Nanobody mutations against a SURP motif domain-containing protein

The target is a SURP motif domain-containing protein from Bilateria.

Target sequence, possibly one domain of the protein: MPSIDVIQTPIEDGKLTTEEVPTTKPSIGIIYPPPEVRNIVDKTASFVARNGPEFENRIRQNEVNNPKFNFLQPTDAYHGYYQHKVEEFKQGRGTL

Starting nanobody, numbered sequentially rather than by an antibody scheme: QVQLQESGGGLVQAGGSLRLSCVASGRIDRFTPFVWFRQAPGKERKFVAAIIIDVTSYAESVKGRFTISRDNAKNTVHLQMNSLKPEDTAVYYCHSSDLLEPPDYWGKGTQVTVSS

All structures and outcomes here are model predictions, not experimental results.

Candidate 1. The Leu99Tyr form of the binder is predicted to grip the target less tightly than the starting design, which stays the baseline. Leu99, in CDR3, rests against target Lys43 and Phe69. With tyrosine the model finds no reliable pose, so a poor fit for the larger, more polar ring is only an inference.

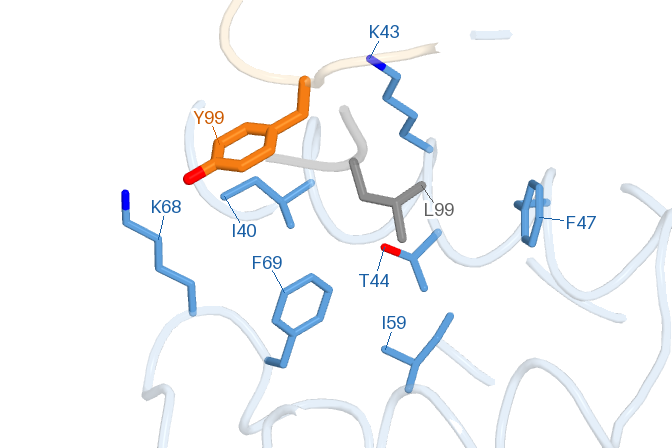
Leu99Tyr laid onto the earlier pose, with the old side chain gray, the new one orange and target residues, including Lys43, Phe47 and Phe69, blue. Here and below, any dashes link polar atoms that lie close in one sampled model; some don't hold up in repeat predictions, and the text doesn't count them.

Candidate 2. Ile51Phe places below the baseline in predicted binding. This CDR2 isoleucine only grazes target Phe55, and the mutant cannot be placed with confidence. So slight a contact does not explain the loss.

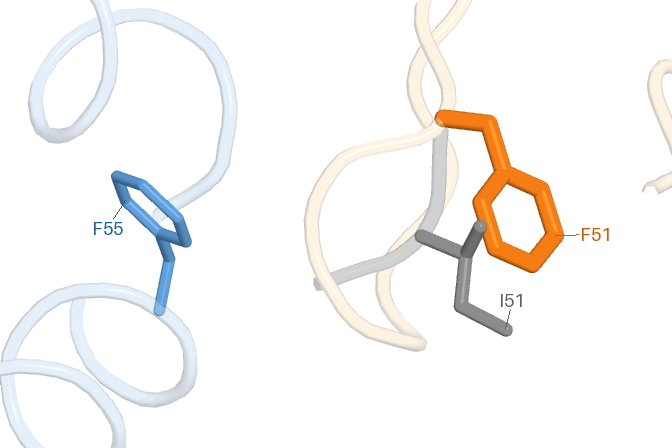
Ile51Phe with target Phe55.

Candidate 3. The model estimates that Ala50Leu diminishes binding. Ala50, in CDR2, lightly brushes target Asn51 and Phe55. Leucine leaves the binding pose uncertain, perhaps because there is room for little more than a methyl group.

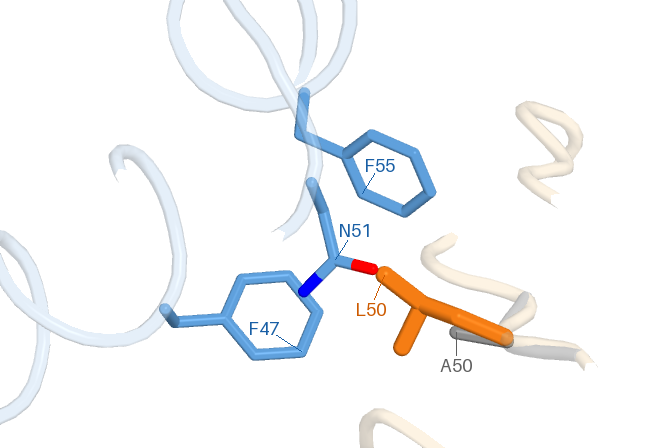
Ala50Leu laid onto the earlier pose, with target Phe47, Asn51 and Phe55.

Candidate 4. Under Asp54Tyr, interaction with the target is expected to be disfavoured. Asp54, in CDR2, forms a salt bridge with target Arg58. The mutant has no dependable pose, and a likely cost is that neutral tyrosine cannot replace the charge pair.

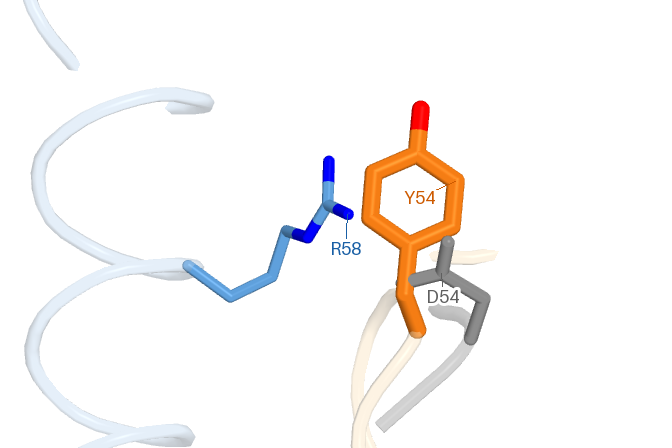
Asp54Tyr laid onto the earlier pose, with target Arg58.

Candidate 5. Ser57Tyr, compared with the baseline, is computed to be worse. The small CDR2 serine sits against target Asn51 and Phe55. No convincing complex emerges with tyrosine, which suggests that a ring crowds this spot.

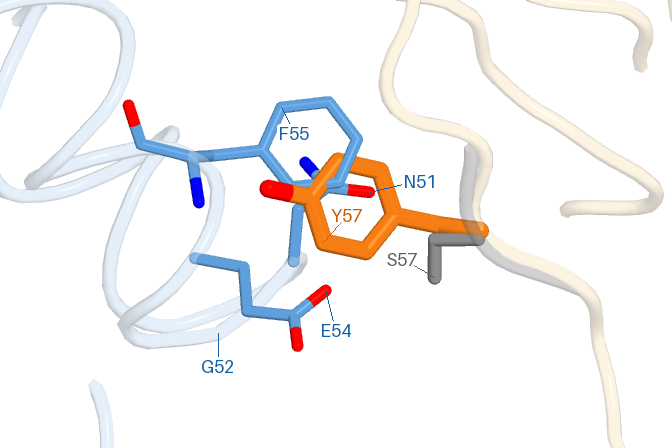
Ser57Tyr laid onto the earlier pose, with target Asn51, Gly52, Glu54 and Phe55.

Candidate 6. The Ala50Gln form is predicted to hold the target less tightly. Alanine's glancing contacts with target Asn51 and Phe55 give way to an uncertain pose. Polar glutamine and nonpolar leucine both lose here, pointing to size as the problem.

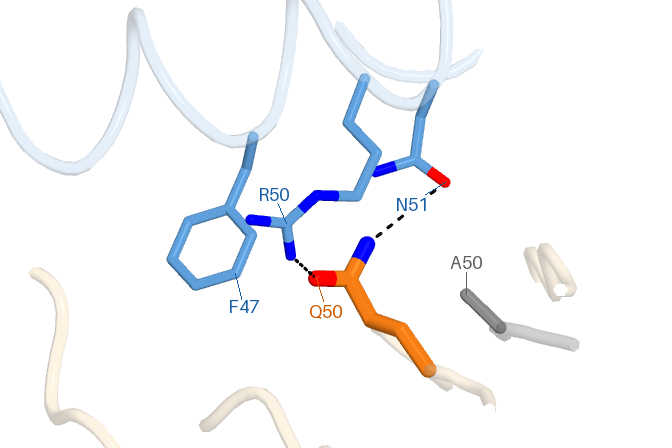
Ala50Gln with target Phe47, Arg50 and Asn51.

Candidate 7. Ile53Tyr places above the baseline in predicted binding and is carried forward. Ile53, in CDR2, lies against target Arg58 and Asn62. Tyrosine keeps both contacts, reaches target Ile59 and hydrogen-bonds to target Glu63, which also gains a salt bridge from binder Arg30. A ring tipped with a hydroxyl seems to suit this partly nonpolar, partly polar stretch of helix.

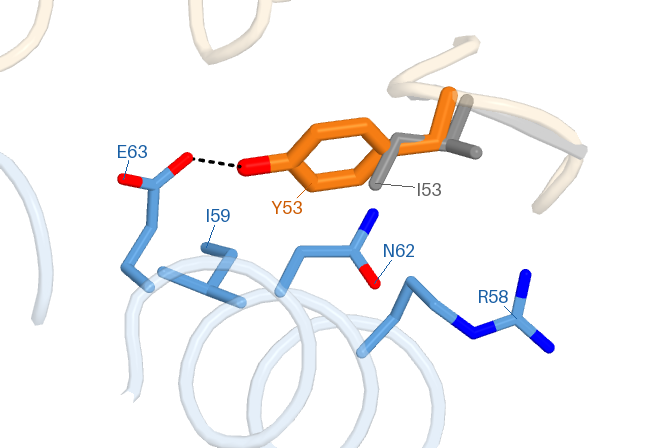
Ile53Tyr with target Arg58, Ile59, Asn62 and Glu63.

Candidate 8. The model estimates that Ile52Leu boosts binding, and it joins Ile53Tyr in the baseline. This CDR2 residue retains target Phe55 and Ile59 and adds target Phe47, while binder Pro102 gains a backbone hydrogen bond to target Lys43. The two side chains are equal in size, so leucine's more distant branch point probably fits the hydrophobic patch better.

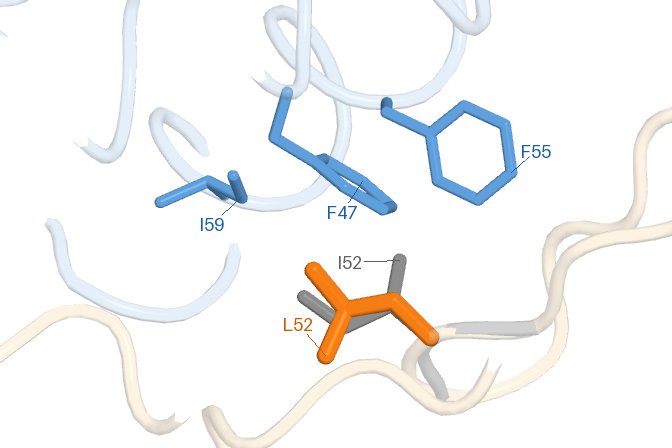
Ile52Leu with target Phe47, Phe55 and Ile59.

Candidate 9. Under Leu100Tyr, interaction is expected to be strongly disfavoured. Leu100, in CDR3, contacts target Ile40, Lys68 and Phe69. Tyrosine keeps the last two but loses Ile40, suggesting that a flat ring cannot fill the space as branched leucine does.

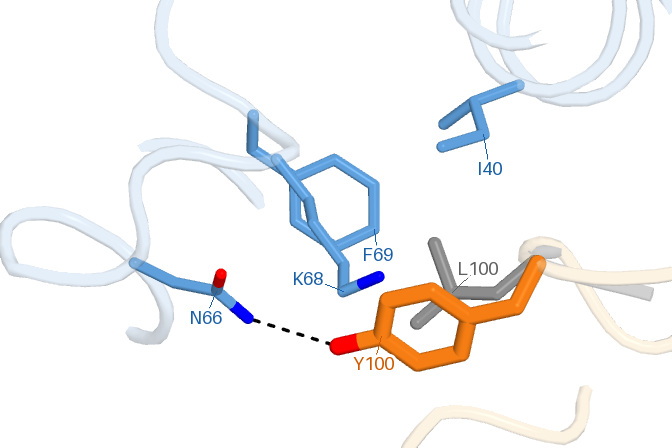
Leu100Tyr with target Ile40, Asn66, Lys68 and Phe69.

Candidate 10. Tyr53Asn is computed to be far worse than the baseline. Asparagine only skims target Arg58 and Asn62, giving up tyrosine's contact with target Ile59 and hydrogen bond to target Glu63. It appears too short for the site. Binder Pro102 also loses its backbone bond, and new contacts from binder Phe37 to target Arg50 and binder Leu99 to target Phe47 do not compensate.

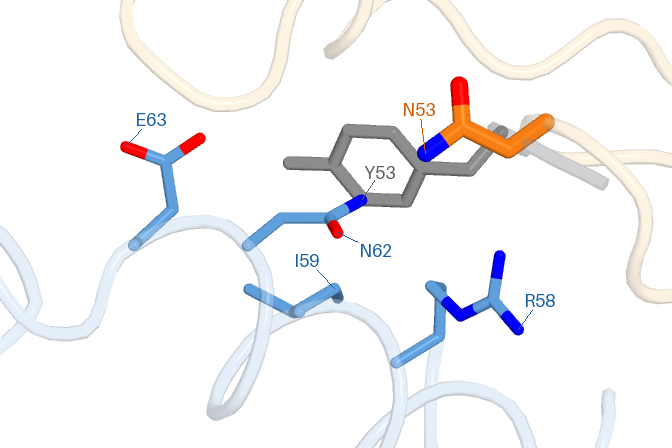
Tyr53Asn with target Arg58, Ile59, Asn62 and Glu63.

Candidate 11. The Ser57Trp form is predicted to grip far less tightly. In the current baseline, the serine hydrogen-bonds to the backbone of target Asn51 and touches target Phe55. Tryptophan, like tyrosine earlier, yields no trustworthy pose, consistent with a close approach that needs a small residue.

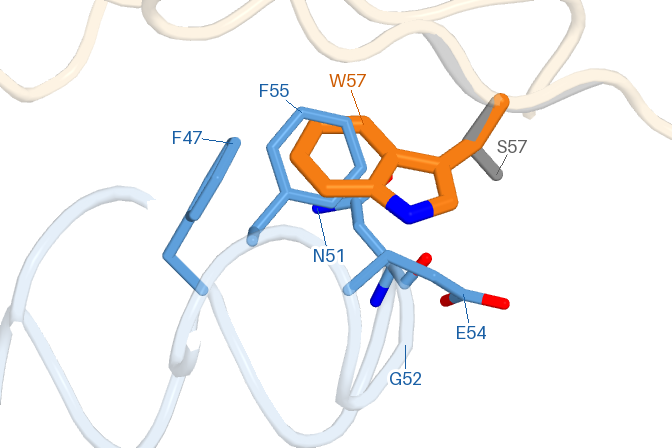
Ser57Trp laid onto the earlier pose, with target Phe47, Asn51, Gly52, Glu54 and Phe55.

Candidate 12. Leu99Asp places below the baseline in predicted binding. Leucine leans on target Phe69, whereas aspartate finds no lasting partner and the binder shifts, plausibly because a charge is unwelcome beside that ring. Binder Leu52 leaves target Ile59, binder Tyr53 trades target Arg58 and Asn62 for packing and a hydrogen bond at target Thr44, and binder Phe31 gains a backbone hydrogen bond to target Lys43.

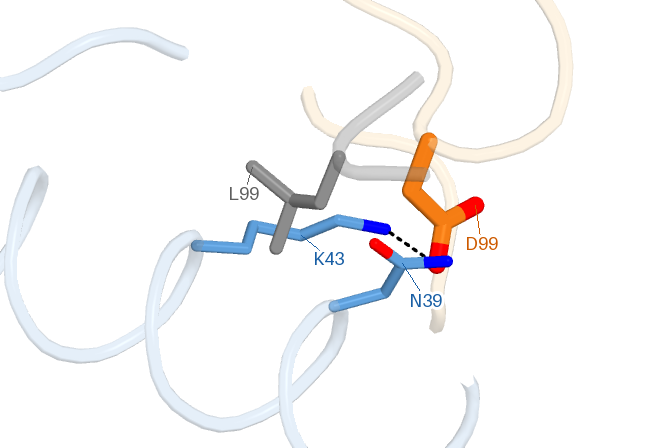
Leu99Asp with the old binder laid onto the new pose, showing target Asn39 and Lys43.

Candidate 13. The model estimates that Arg30Tyr weakens binding. Arg30, in CDR1, lies against target Glu63 and forms a salt bridge with it, while tyrosine makes no stable contact. The long, positively charged side chain is probably what this position contributes.

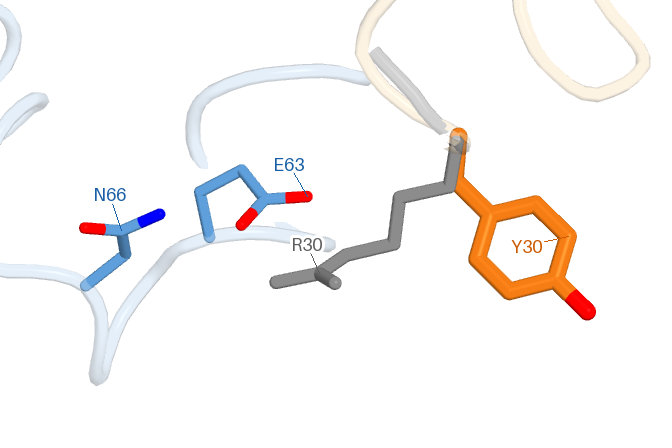
Arg30Tyr with target Glu63 and Asn66.

Candidate 14. Under Tyr53Arg, interaction is expected to be heavily disfavoured. Arginine hydrogen-bonds to target Asn62 but lacks tyrosine's packing and brings a likely repulsive positive charge near target Arg58. On the binder, Arg30 loses its salt bridge and Pro102 its backbone bond, while Phe31 moves from target Phe69 to target Ile59 and Asn62.

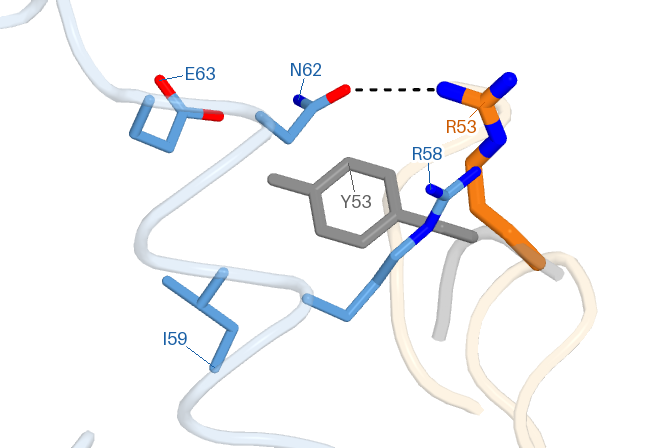
Tyr53Arg with target Arg58, Ile59, Asn62 and Glu63.

Candidate 15. Asp104Gly, set against the baseline, is computed to be worse. The CDR3 aspartate forms a salt bridge with target Lys43, and glycine has no persistent contact. Losing that pairing is the simplest explanation, though glycine may also loosen the loop.

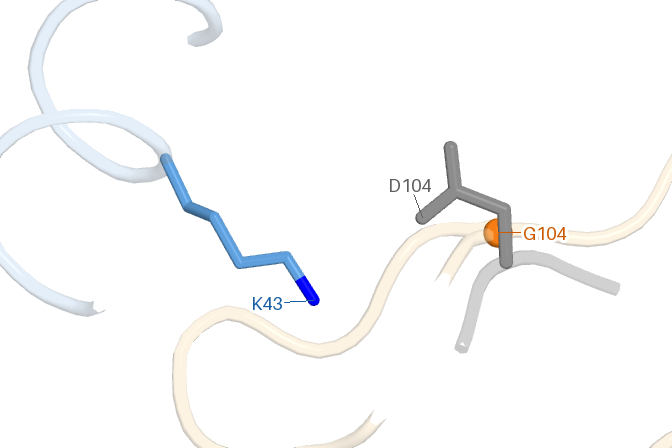
Asp104Gly with target Lys43.

Candidate 16. The Leu52Tyr form is predicted to hold the target much less tightly. Tyrosine keeps target Phe55 and Ile59 but exchanges target Phe47 for Arg58. Binder Leu99 picks up target Phe47 and Ile59, yet binder Arg30, Phe31 and Tyr53 lose their interactions with target Glu63, Phe69 and Ile59, respectively. The larger ring seems to disturb its neighbours' fit.

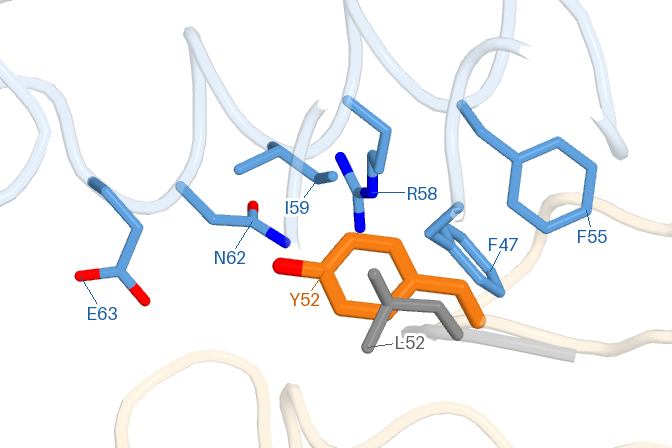
Leu52Tyr with target residues including Phe47, Phe55, Arg58 and Ile59.

Candidate 17. Pro33Val places above the baseline in predicted binding and is kept. Both residues at this CDR1 position rest on target Phe47, and the gain elsewhere is binder Ser57 settling against target Asn51. The contacts explain little, though replacing proline's rigid ring may let the loop adjust.

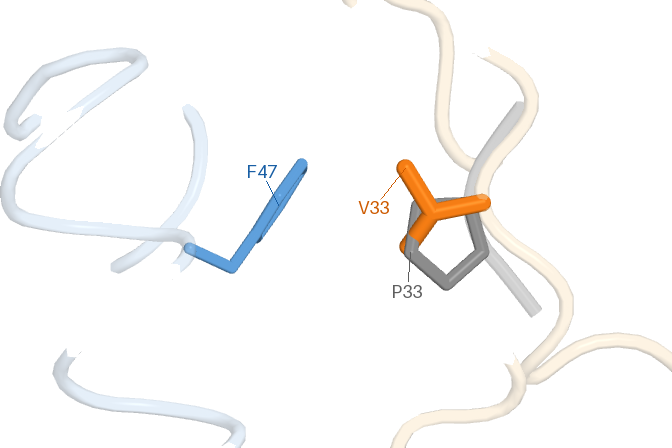
Pro33Val with target Phe47.

Candidate 18. The model estimates that Arg30Tyr, now on the baseline containing Val33, diminishes binding. The salt bridge to target Glu63 gives way to faint contact with target Asn62 and Glu63. Binder Phe31 also loses target Glu63 and Phe69, and binder framework Phe47 loses target Arg50. Again, tyrosine appears a poor substitute for the charge.

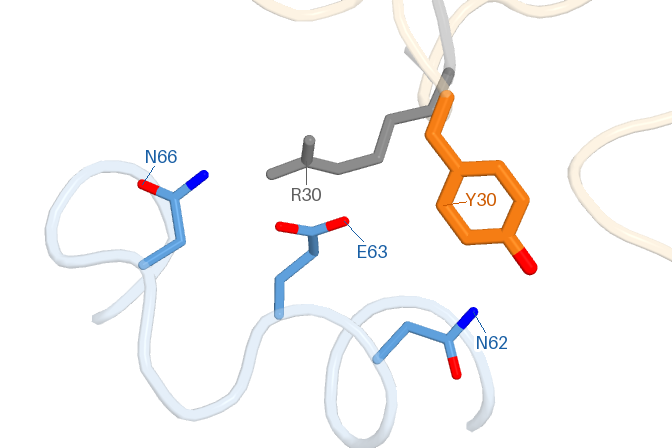
Arg30Tyr with target Asn62, Glu63 and Asn66.

The best design is Pro33Val+Ile52Leu+Ile53Tyr, which is predicted to be far better than the start and has a confidently modelled interface.

Final sequence: QVQLQESGGGLVQAGGSLRLSCVASGRIDRFTVFVWFRQAPGKERKFVAAILYDVTSYAESVKGRFTISRDNAKNTVHLQMNSLKPEDTAVYYCHSSDLLEPPDYWGKGTQVTVSS

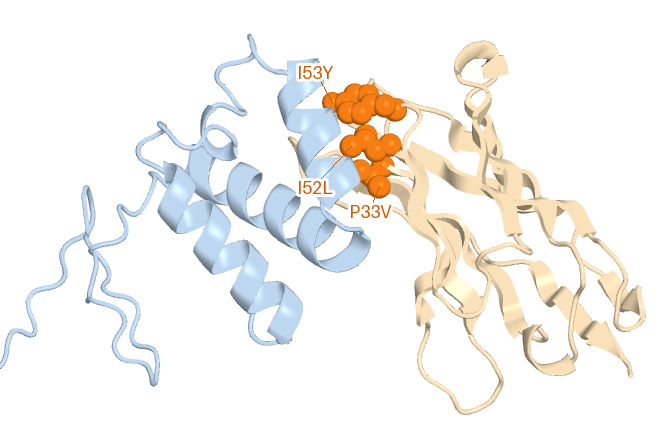
The whole final complex, with the target pale blue, the binder pale orange and the side chains from Pro33Val+Ile52Leu+Ile53Tyr as orange spheres.

For this target, the predictions favour aliphatic side chains of moderate size over the hydrophobic surface formed by target Ile40, Phe47, Phe55, Ile59 and Phe69. Binder Val33, Leu52, Leu99 and Leu100 fill that role. Binder position 53 prefers tyrosine among the residues tried, apparently because it both packs along the helix and hydrogen-bonds to target Glu63. Around this core, the predictions favour complementary charges: binder Arg30, Asp54 and Asp104 opposite target Glu63, Arg58 and Lys43, respectively. Binder Phe31, Phe47 and Val55 add packing, and binder Ser97, Asp98 and Glu101 hydrogen-bond to target Lys43, the last two through the backbone, but none of these positions is tested.

On the binder, the predictions also favour leaving Ala50 and Ser57 small and Ile51 as it is. They disfavour tyrosine in place of the leucines at 52, 99 and 100, aspartate at 99, asparagine or arginine at 53, and giving up any of the salt bridges.